The target is a DUF968 domain-containing protein from Enterobacterales.

Target sequence: MAANDDPPAGYMRKPKMQRLELPEYTRWVKRQPCCGCGNASDDPHHIIDHGFGGTGTKACDLLVIPLCRVCHDALHADTRAWEEQNGSQLLWLARTLARATGIGAITAARAKQ

Starting nanobody, with residues numbered sequentially along the chain: QVQLQESGGGLVQAGGSLRLSCAKSGRSDSIDFMGWFRQAPGKEREFVAAINIFGGNANYADSVKGRFTILRDKGMNTAYLQMNSLEPEDTAVYYCAANQGGPFRPEDVLFWGQGTQVTVSS

This is the structural model for those sequences.
């Protein structure tokens, strides 16, 4: 039986995690203050742990938070310690996305009709 | 609208200690940091300390490092400034501040408290 015979089901709809490149969004994220210390951000940080970046996934530019270089390096050196001192990456991801949608840096596609 | 309410100011002898409190109320979706500024007579308002309210990472002005400690409660609605080894130069009105990161300058503050007087006598 070919693997392509999967039943068409809404809850079984698992689109392959696309490589999602959003350079305008990541540029906006880079202009936001660092989640940890509030200083100017460096390159956006793709979150790690908490089940993200896991099985078969590719980098997704929606899953980024603003960090300065110091915080970025500290987070990678000891993720748990960083989150204890600065808040969870999941918290900051949710806040970053909420702020982005509030200003229109991200918009949801509307259903047609 | 966010409101900040300070308490704990007063008169204290040099070398003494005092703890300020700042309670935040209202919608605070935009607030990531709480902190303290102070203004002595004839001077501009200057940064004292700020804390990331979600994790507790703190920043201090050089003039208060080692003597002052900024703390937050787990409810994310109250910041405290523990002031030890107070000096007459610490005499000022202390203002609670809240913002969404960025440089710790007065112009970056989104919300101010009304201020509480701290007076350190020699």
């Amino acid at each position: 039986m070919a693997a392509n015979d999967d039943p068409p089901a809404g809850y079984m709809r698992k689109p392959k995690m696309q490589r999602l490149e959003l350079p305008e969004y990541t540029r906006w994220v880079k202009r936001q203050p660092c989640c940890g210390c509030g200083n100017a951000s460096d390159d956006p940080h793709h979150i790690i742990d908490h089940g993200f970046g896991g099985t078969g996934t590719k980098a997704c530019d929606l899953l980024v938070i603003p960090l300065c270089r110091v915080c970025h390096d500290a987070l990678h050196a000891d993720t748990r310690a960083w989150e204890e001192q600065n808040g969870s990456q999941l918290l900051w991801l949710a806040r970053t996305l909420a702020r982005a949608t509030g200003i229109g840096a991200i918009t949801a596609a509307r259903a047609k009709q | 609208q966010v409101q900040l309410q300070e308490s704990g100011g007063g008169l204290v002898q040099a070398g003494g200690s005092l703890r300020l409190s700042c309670a935040k109320s209202g919608r605070s979706d935009s607030i990531d940091f709480m902190g303290w500024f102070r203004q002595a007579p004839g001077k501009e308002r200057e940064f004292v300390a700020a804390i990331n309210i979600f994790g507790g990472n703190a920043n201090y002005a050089d003039s208060v490092k080692g003597r002052f400690t900024i703390l937050r409660d787990k409810g994310m609605n109250t910041a405290y400034l523990q002031m030890n080894s107070l000096e007459p130069e610490d005499t000022a009105v202390y203002y609670c501040a809240a913002n969404q990161g960025g440089p710790f300058r007065p112009e970056d503050v989104l919300f101010w408290g009304q201020g509480t007087q701290v007076t350190v006598s020699s």

Every structure and binding outcome here comes from computation, and none has been measured.

The first design makes the edit Asp32Ile in the binder's CDR1, where the aspartate packs against target Trp92 and forms salt bridges with target Arg95 and Arg99. Relative to the parent sequence, Asp32Ile seems to strongly disfavor complex formation in the prediction. No reliable pose emerges, so there are no new contacts to read. Isoleucine is about the right size but has no charge, which probably leaves the arginines without their partner.

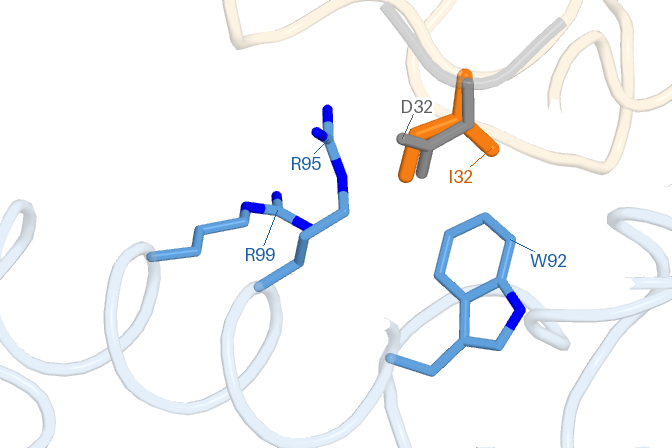
Asp32Ile beside target Trp92, Arg95 and Arg99, with the old side chain in gray, the new one in orange and target residues in blue. In every panel, a dashed line is a polar contact in that particular model; the text counts only contacts that most of the models share.

Next comes Asn57Met + Gly101Ile. Binder Asn57, in CDR2, makes a backbone-to-backbone hydrogen bond with target Gln85 and also bonds to target Asn86, while Gly101 in CDR3 grazes target Pro33 and Gly38. The thing to know about this pair is that it greatly weakens the predicted interaction. The model cannot place the binder with confidence. Methionine gives up a polar amide and isoleucine adds bulk where there was no side chain, so either could be responsible.

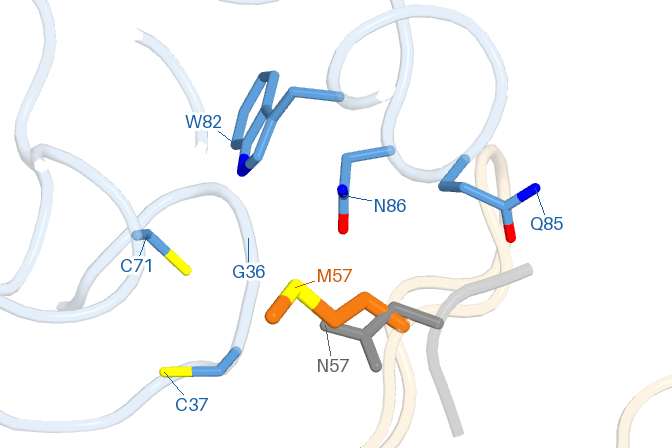
Asn57Met with target Gly36, Cys37, Gln85 and Asn86 among the residues around it.

In Asp29Glu + Gly56Phe, the CDR1 aspartate starts out bonding through its backbone to target Arg95 and Arg99, and the CDR2 glycine only brushes target Gln85. My guess from the prediction is that these edits weaken binding. Glu29 keeps only the bond to Arg99, and Phe56 lies against target Gln85, Asn86 and Gly87. Binder Ser28 and Ile53 pick up target Arg95, and binder Asn57 bonds to the backbone of target Gly36. However, binder Asn52 loses its bonds to the backbone of target Cys35 and Gly36 and its packing on Asn86. The new ring may displace CDR2, trading well-placed bonds for less useful contacts, though the two edits cannot be separated.

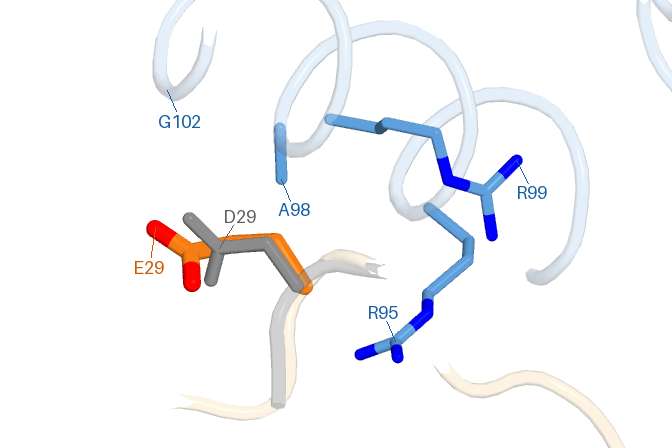
Asp29Glu near target Arg95, Ala98 and Arg99, with the old binder laid onto the new pose.

Asp32Glu lengthens the binder side chain that rests on target Trp92 and pairs with Arg95 and Arg99. With this edit present, the binder's hold is expected to loosen. Glu32 keeps the salt bridges and the tryptophan contact, and even packs on Arg95, but neighboring binder Ile31 loses its backbone bond to that arginine. The extra methylene likely nudges the loop or the arginine out of position, so reach appears to matter along with charge.

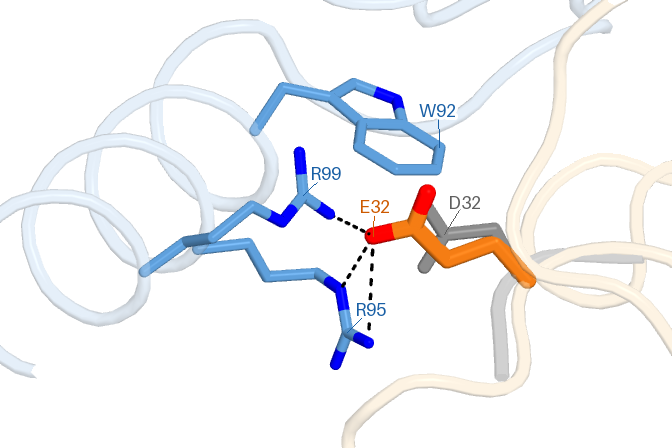
Asp32Glu with target Trp92, Arg95 and Arg99.

Phe33Leu + Phe54Leu replaces two binder rings. Phe33 in CDR1 covers target Gly36, Cys37 and Gly38, and Phe54 in CDR2 sits against target Leu91, Trp92 and Arg95. Compared with the parent sequence, the computed outcome is strongly negative for binding. No dependable complex forms in the model. Leucine is still hydrophobic, but it lacks the broad, flat face that suits a glycine-rich loop or a tryptophan and an arginine. Which ring matters more is not resolved here.

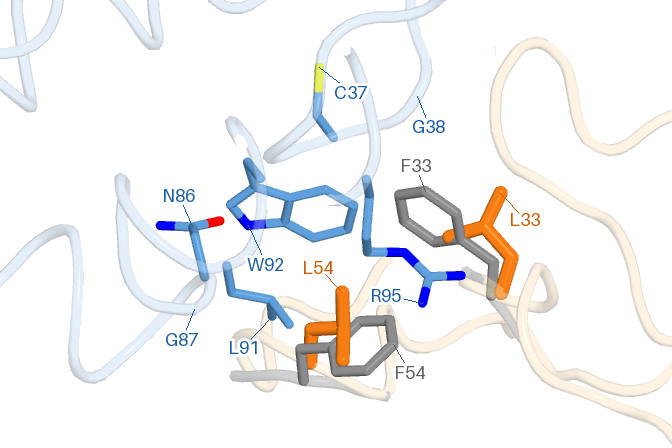
Phe33Leu + Phe54Leu laid onto the earlier design's pose, with target Cys37, Gly38, Leu91, Trp92 and Arg95.

Phe54Ser changes only the binder ring that meets target Leu91, Trp92 and Arg95. Relative to the parent sequence, it is predicted to disfavor the complex heavily. The binder's placement becomes uncertain. A small polar serine probably leaves this largely hydrophobic patch uncovered, and because the edit stands alone, the loss can be assigned to position 54.

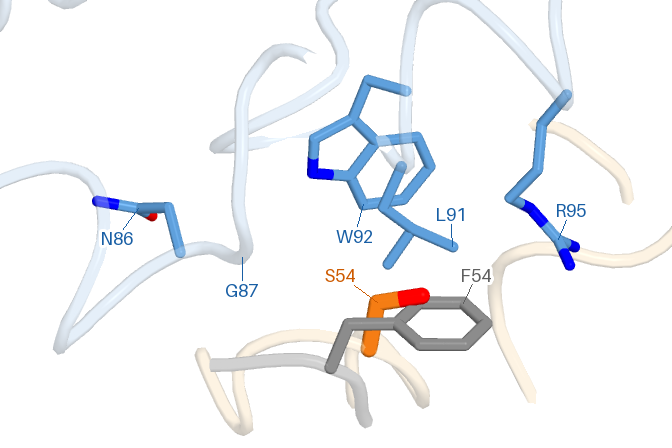
Phe54Ser facing target Leu91, Trp92 and Arg95.

Phe33Leu + Gly55Ile alters the binder ring over target Gly36 to Gly38, together with a CDR2 glycine that skims target Glu84 to Gly87. What matters about this combination is that it sharply weakens the modelled interaction. There is no trustworthy pose to inspect. Phe33Leu has now appeared in two poor designs, but always with another edit, and a branched side chain at 55 could by itself crowd the target or strain the CDR2 turn.

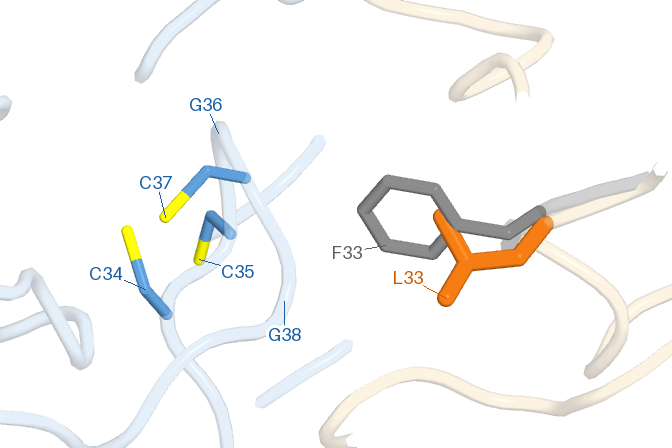
Phe33Leu laid onto the earlier design's pose, beside target Cys34 to Gly38.

Gly102Lys adds a side chain in the binder's CDR3, where the glycine makes a backbone-to-backbone hydrogen bond with target Gly38. My reading of the prediction is that it strengthens binding, and this design becomes the parent sequence. Lys102 keeps that bond, packs on Gly38, and bonds to target Asn39 and the backbone of Cys37. Binder Gln100 gains target Gln32 and Pro33. In CDR2, Asn52 trades target Asn86 for Trp92, and Asn57 loses its backbone bond to target Gln85. The gain may come from a closer fit of CDR3 along the target's cysteine-rich loop.

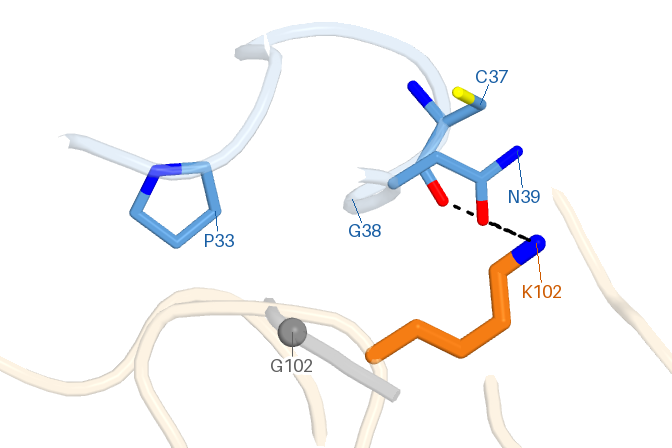
Gly102Lys with target Pro33, Cys37, Gly38 and Asn39.

Asp32Ile is now made in the Lys102 parent sequence, where the aspartate still touches target Trp92 and pairs with Arg95 and Arg99. With isoleucine in place, the binder's hold is expected to loosen drastically. Again the model finds no convincing pose. The added CDR3 contacts apparently cannot make up for the missing salt bridges.

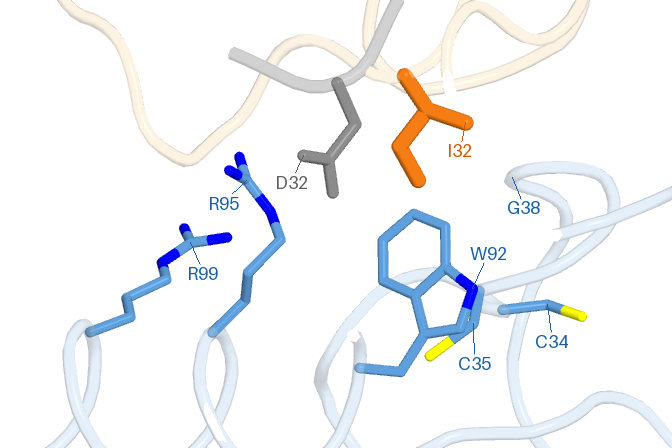
Asp32Ile with target Trp92, Arg95 and Arg99, as well as Cys34, Cys35 and Gly38.

Ser30Tyr enlarges a binder CDR1 residue that has only a glancing contact with target Arg99. Against the parent sequence, the computed outcome is essentially flat for binding, and the edit is not kept. Tyr30 merely brushes target Arg95 and Arg99. The position probably lies at the rim, where a ring fits but has little to do.

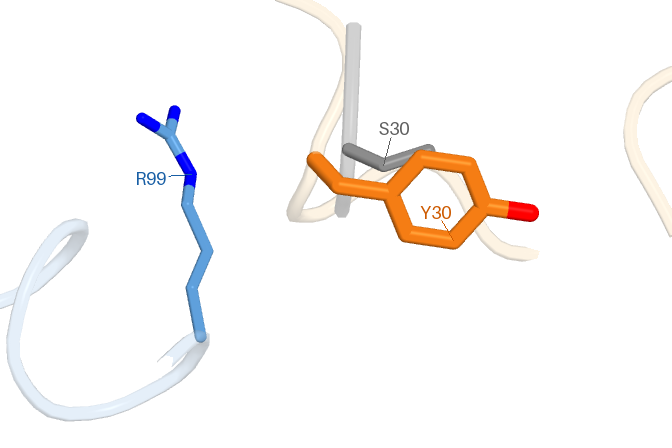
Ser30Tyr near target Arg99.

The next design is Ala58Thr + Phe104Tyr. Binder Ala58 in CDR2 has no consistent target contact, and Phe104 in CDR3 just reaches target Asn39. Relative to the parent sequence, the pair seems to favor complex formation in the prediction, and both edits are carried forward alongside Lys102. Thr58 still makes no lasting contact, and Tyr104 still only grazes Asn39. Binder Asn57 now packs on target Gly36 and Cys37, while Lys102 loses its bond to Asn39. A subtle resettling of the loops is possible, but the contacts do not clearly explain the gain or credit either edit.

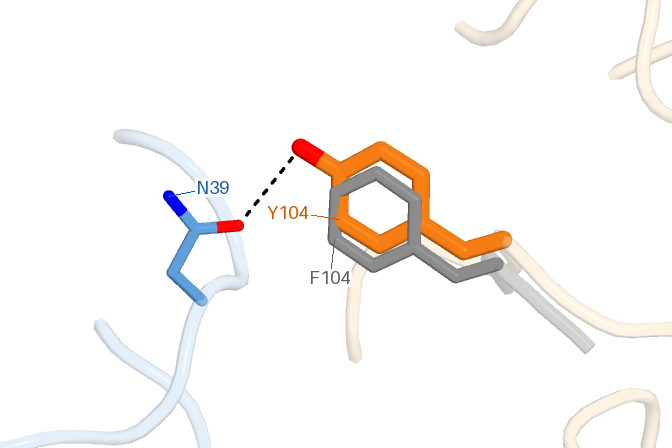
Phe104Tyr near target Asn39.

Ser30Gly + Gly55Asp changes the binder serine at the edge of target Arg99 and the glycine that lightly touches target Gln85, Asn86, Gly87 and Trp92. The point to take from this pair is that it severely weakens the predicted interaction. No well-defined pose remains. Since position 30 accepts tyrosine and both replacements of Gly55 appear in poor designs, I suspect a lack of room at 55. A glycine at 30 could also make CDR1 too flexible.

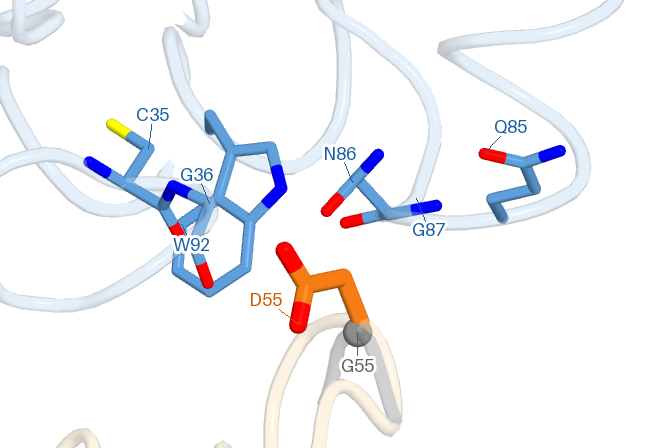
Gly55Asp laid onto the earlier design's pose, with target Gln85, Asn86, Gly87 and Trp92.

Lys102Gly removes the binder lysine, which packs on target Gly38 and bonds to the backbones of Cys37 and Gly38. Judging by the prediction, my guess is that it strengthens binding, and the new parent sequence has Gly102 with Thr58 and Tyr104. The glycine keeps the backbone bond to Gly38, and binder Asn57 stops packing on Cys37. Binder Tyr104 now bonds to the backbone of Cys37, taking over the lysine's role. The two side chains may compete for that site, which would explain why lysine helps beside Phe104 but is better removed beside Tyr104. An edit's value can depend on its neighbors.

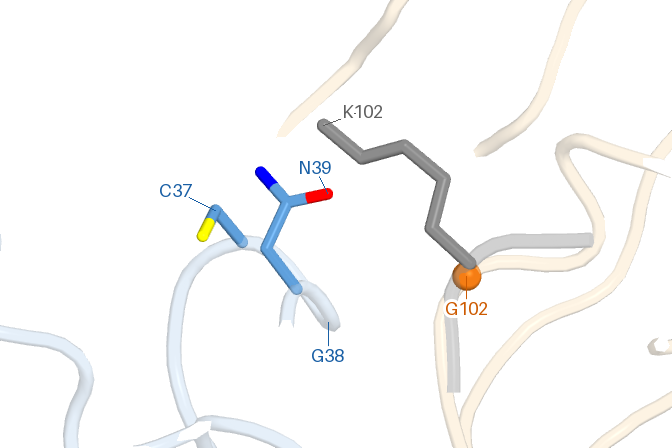
Lys102Gly with target Cys37, Gly38 and Asn39.

In Asn57Lys + Gly101Asn, the binder asparagine initially packs on target Gly36 and bonds to Asn86, and the glycine passes close to target Pro33 and Gly38. Provided both edits are present, the modelled hold loosens greatly. The prediction yields no reliable arrangement. A long, charged lysine may fit poorly where the compact amide sat, and a side chain at 101 may crowd the target loop. As before, these two positions change together, so the cause is ambiguous.

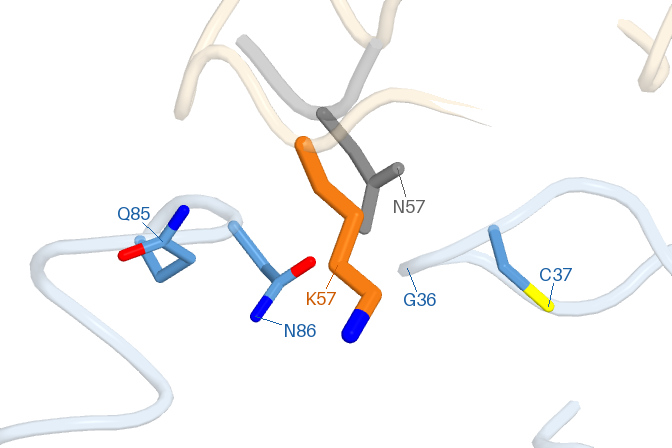
Asn57Lys with target Gly36, Cys37, Gln85 and Asn86.

Gly101Glu changes only the binder glycine that skirts target Pro33 and Gly38. Set against the parent sequence, the computed result is very negative for binding. The pose is again unresolved. Isoleucine, asparagine and glutamate differ widely in chemistry, yet all appear in poor designs, which suggests that this spot needs glycine's small size or backbone freedom. A residue can matter while making little contact.

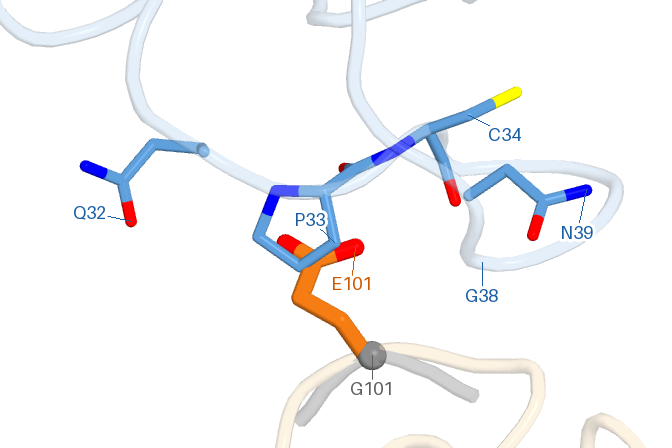
Gly101Glu laid onto the earlier design's pose, with target Gln32, Pro33, Cys34, Gly38 and Asn39.

Asp32Arg reverses the charge of the binder residue that packs on target Trp92 and pairs with Arg95 and Arg99. Relative to the parent sequence, it is predicted to strongly disfavor complex formation. The model offers no credible pose. A long, positive side chain would likely be repelled by the arginines that the aspartate attracts.

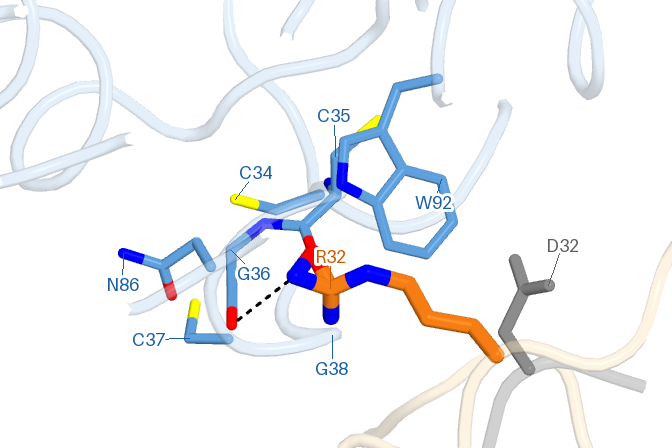
Asp32Arg with target Cys34 to Gly38, Asn86 and Trp92.

The best design overall is the one produced by Lys102Gly, which differs from the start only by Ala58Thr + Phe104Tyr. Its predicted binding is far better than the starting nanobody's, and its interface is modelled with confidence.

Final sequence: QVQLQESGGGLVQAGGSLRLSCAKSGRSDSIDFMGWFRQAPGKEREFVAAINIFGGNTNYADSVKGRFTILRDKGMNTAYLQMNSLEPEDTAVYYCAANQGGPYRPEDVLFWGQGTQVTVSS

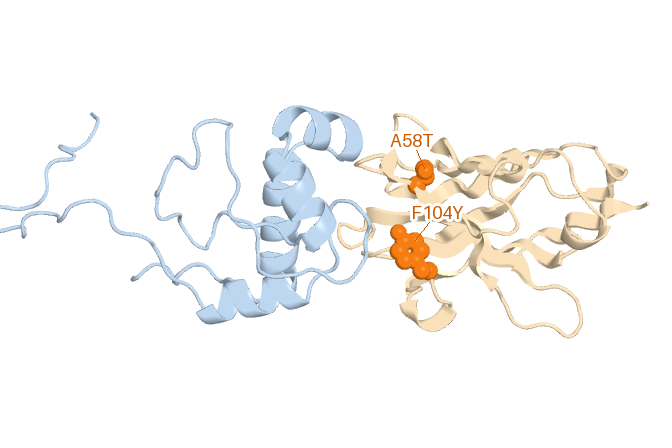
The whole final complex, with the target in pale blue, the binder in pale orange and the side chains that differ from the start as orange spheres.

The predictions favor a binder that engages both the target's helix around Trp92, Arg95 and Arg99 and its loop from Gln32 to Asn39. At the helix, they favor a short acidic side chain at binder position 32, supported by backbone bonds from Asp29 and Ile31, and an aromatic ring at 54 against Trp92 and Arg95. Along the loop, they favor hydrogen bonds to the target's backbone from binder Asn52, Gly102 and Tyr104, with Gln100 reaching target Gln32 and Pro33. Thr58 belongs with Tyr104, since their effects are never separated. Binder Phe33 over the loop, Asn57 beside target Asn86, and Gly55 are worth keeping too, although that evidence comes only from paired edits.

The changes to avoid, by these predictions, are a hydrophobic, positive or longer residue at binder position 32, a small polar one at 54, a side chain at 101, and lysine at 102 once Thr58 and Tyr104 are present. Extra bulk is no advantage in itself: tyrosine at 30 changes little, and the design with phenylalanine at 56 gains contacts yet is predicted to bind less well.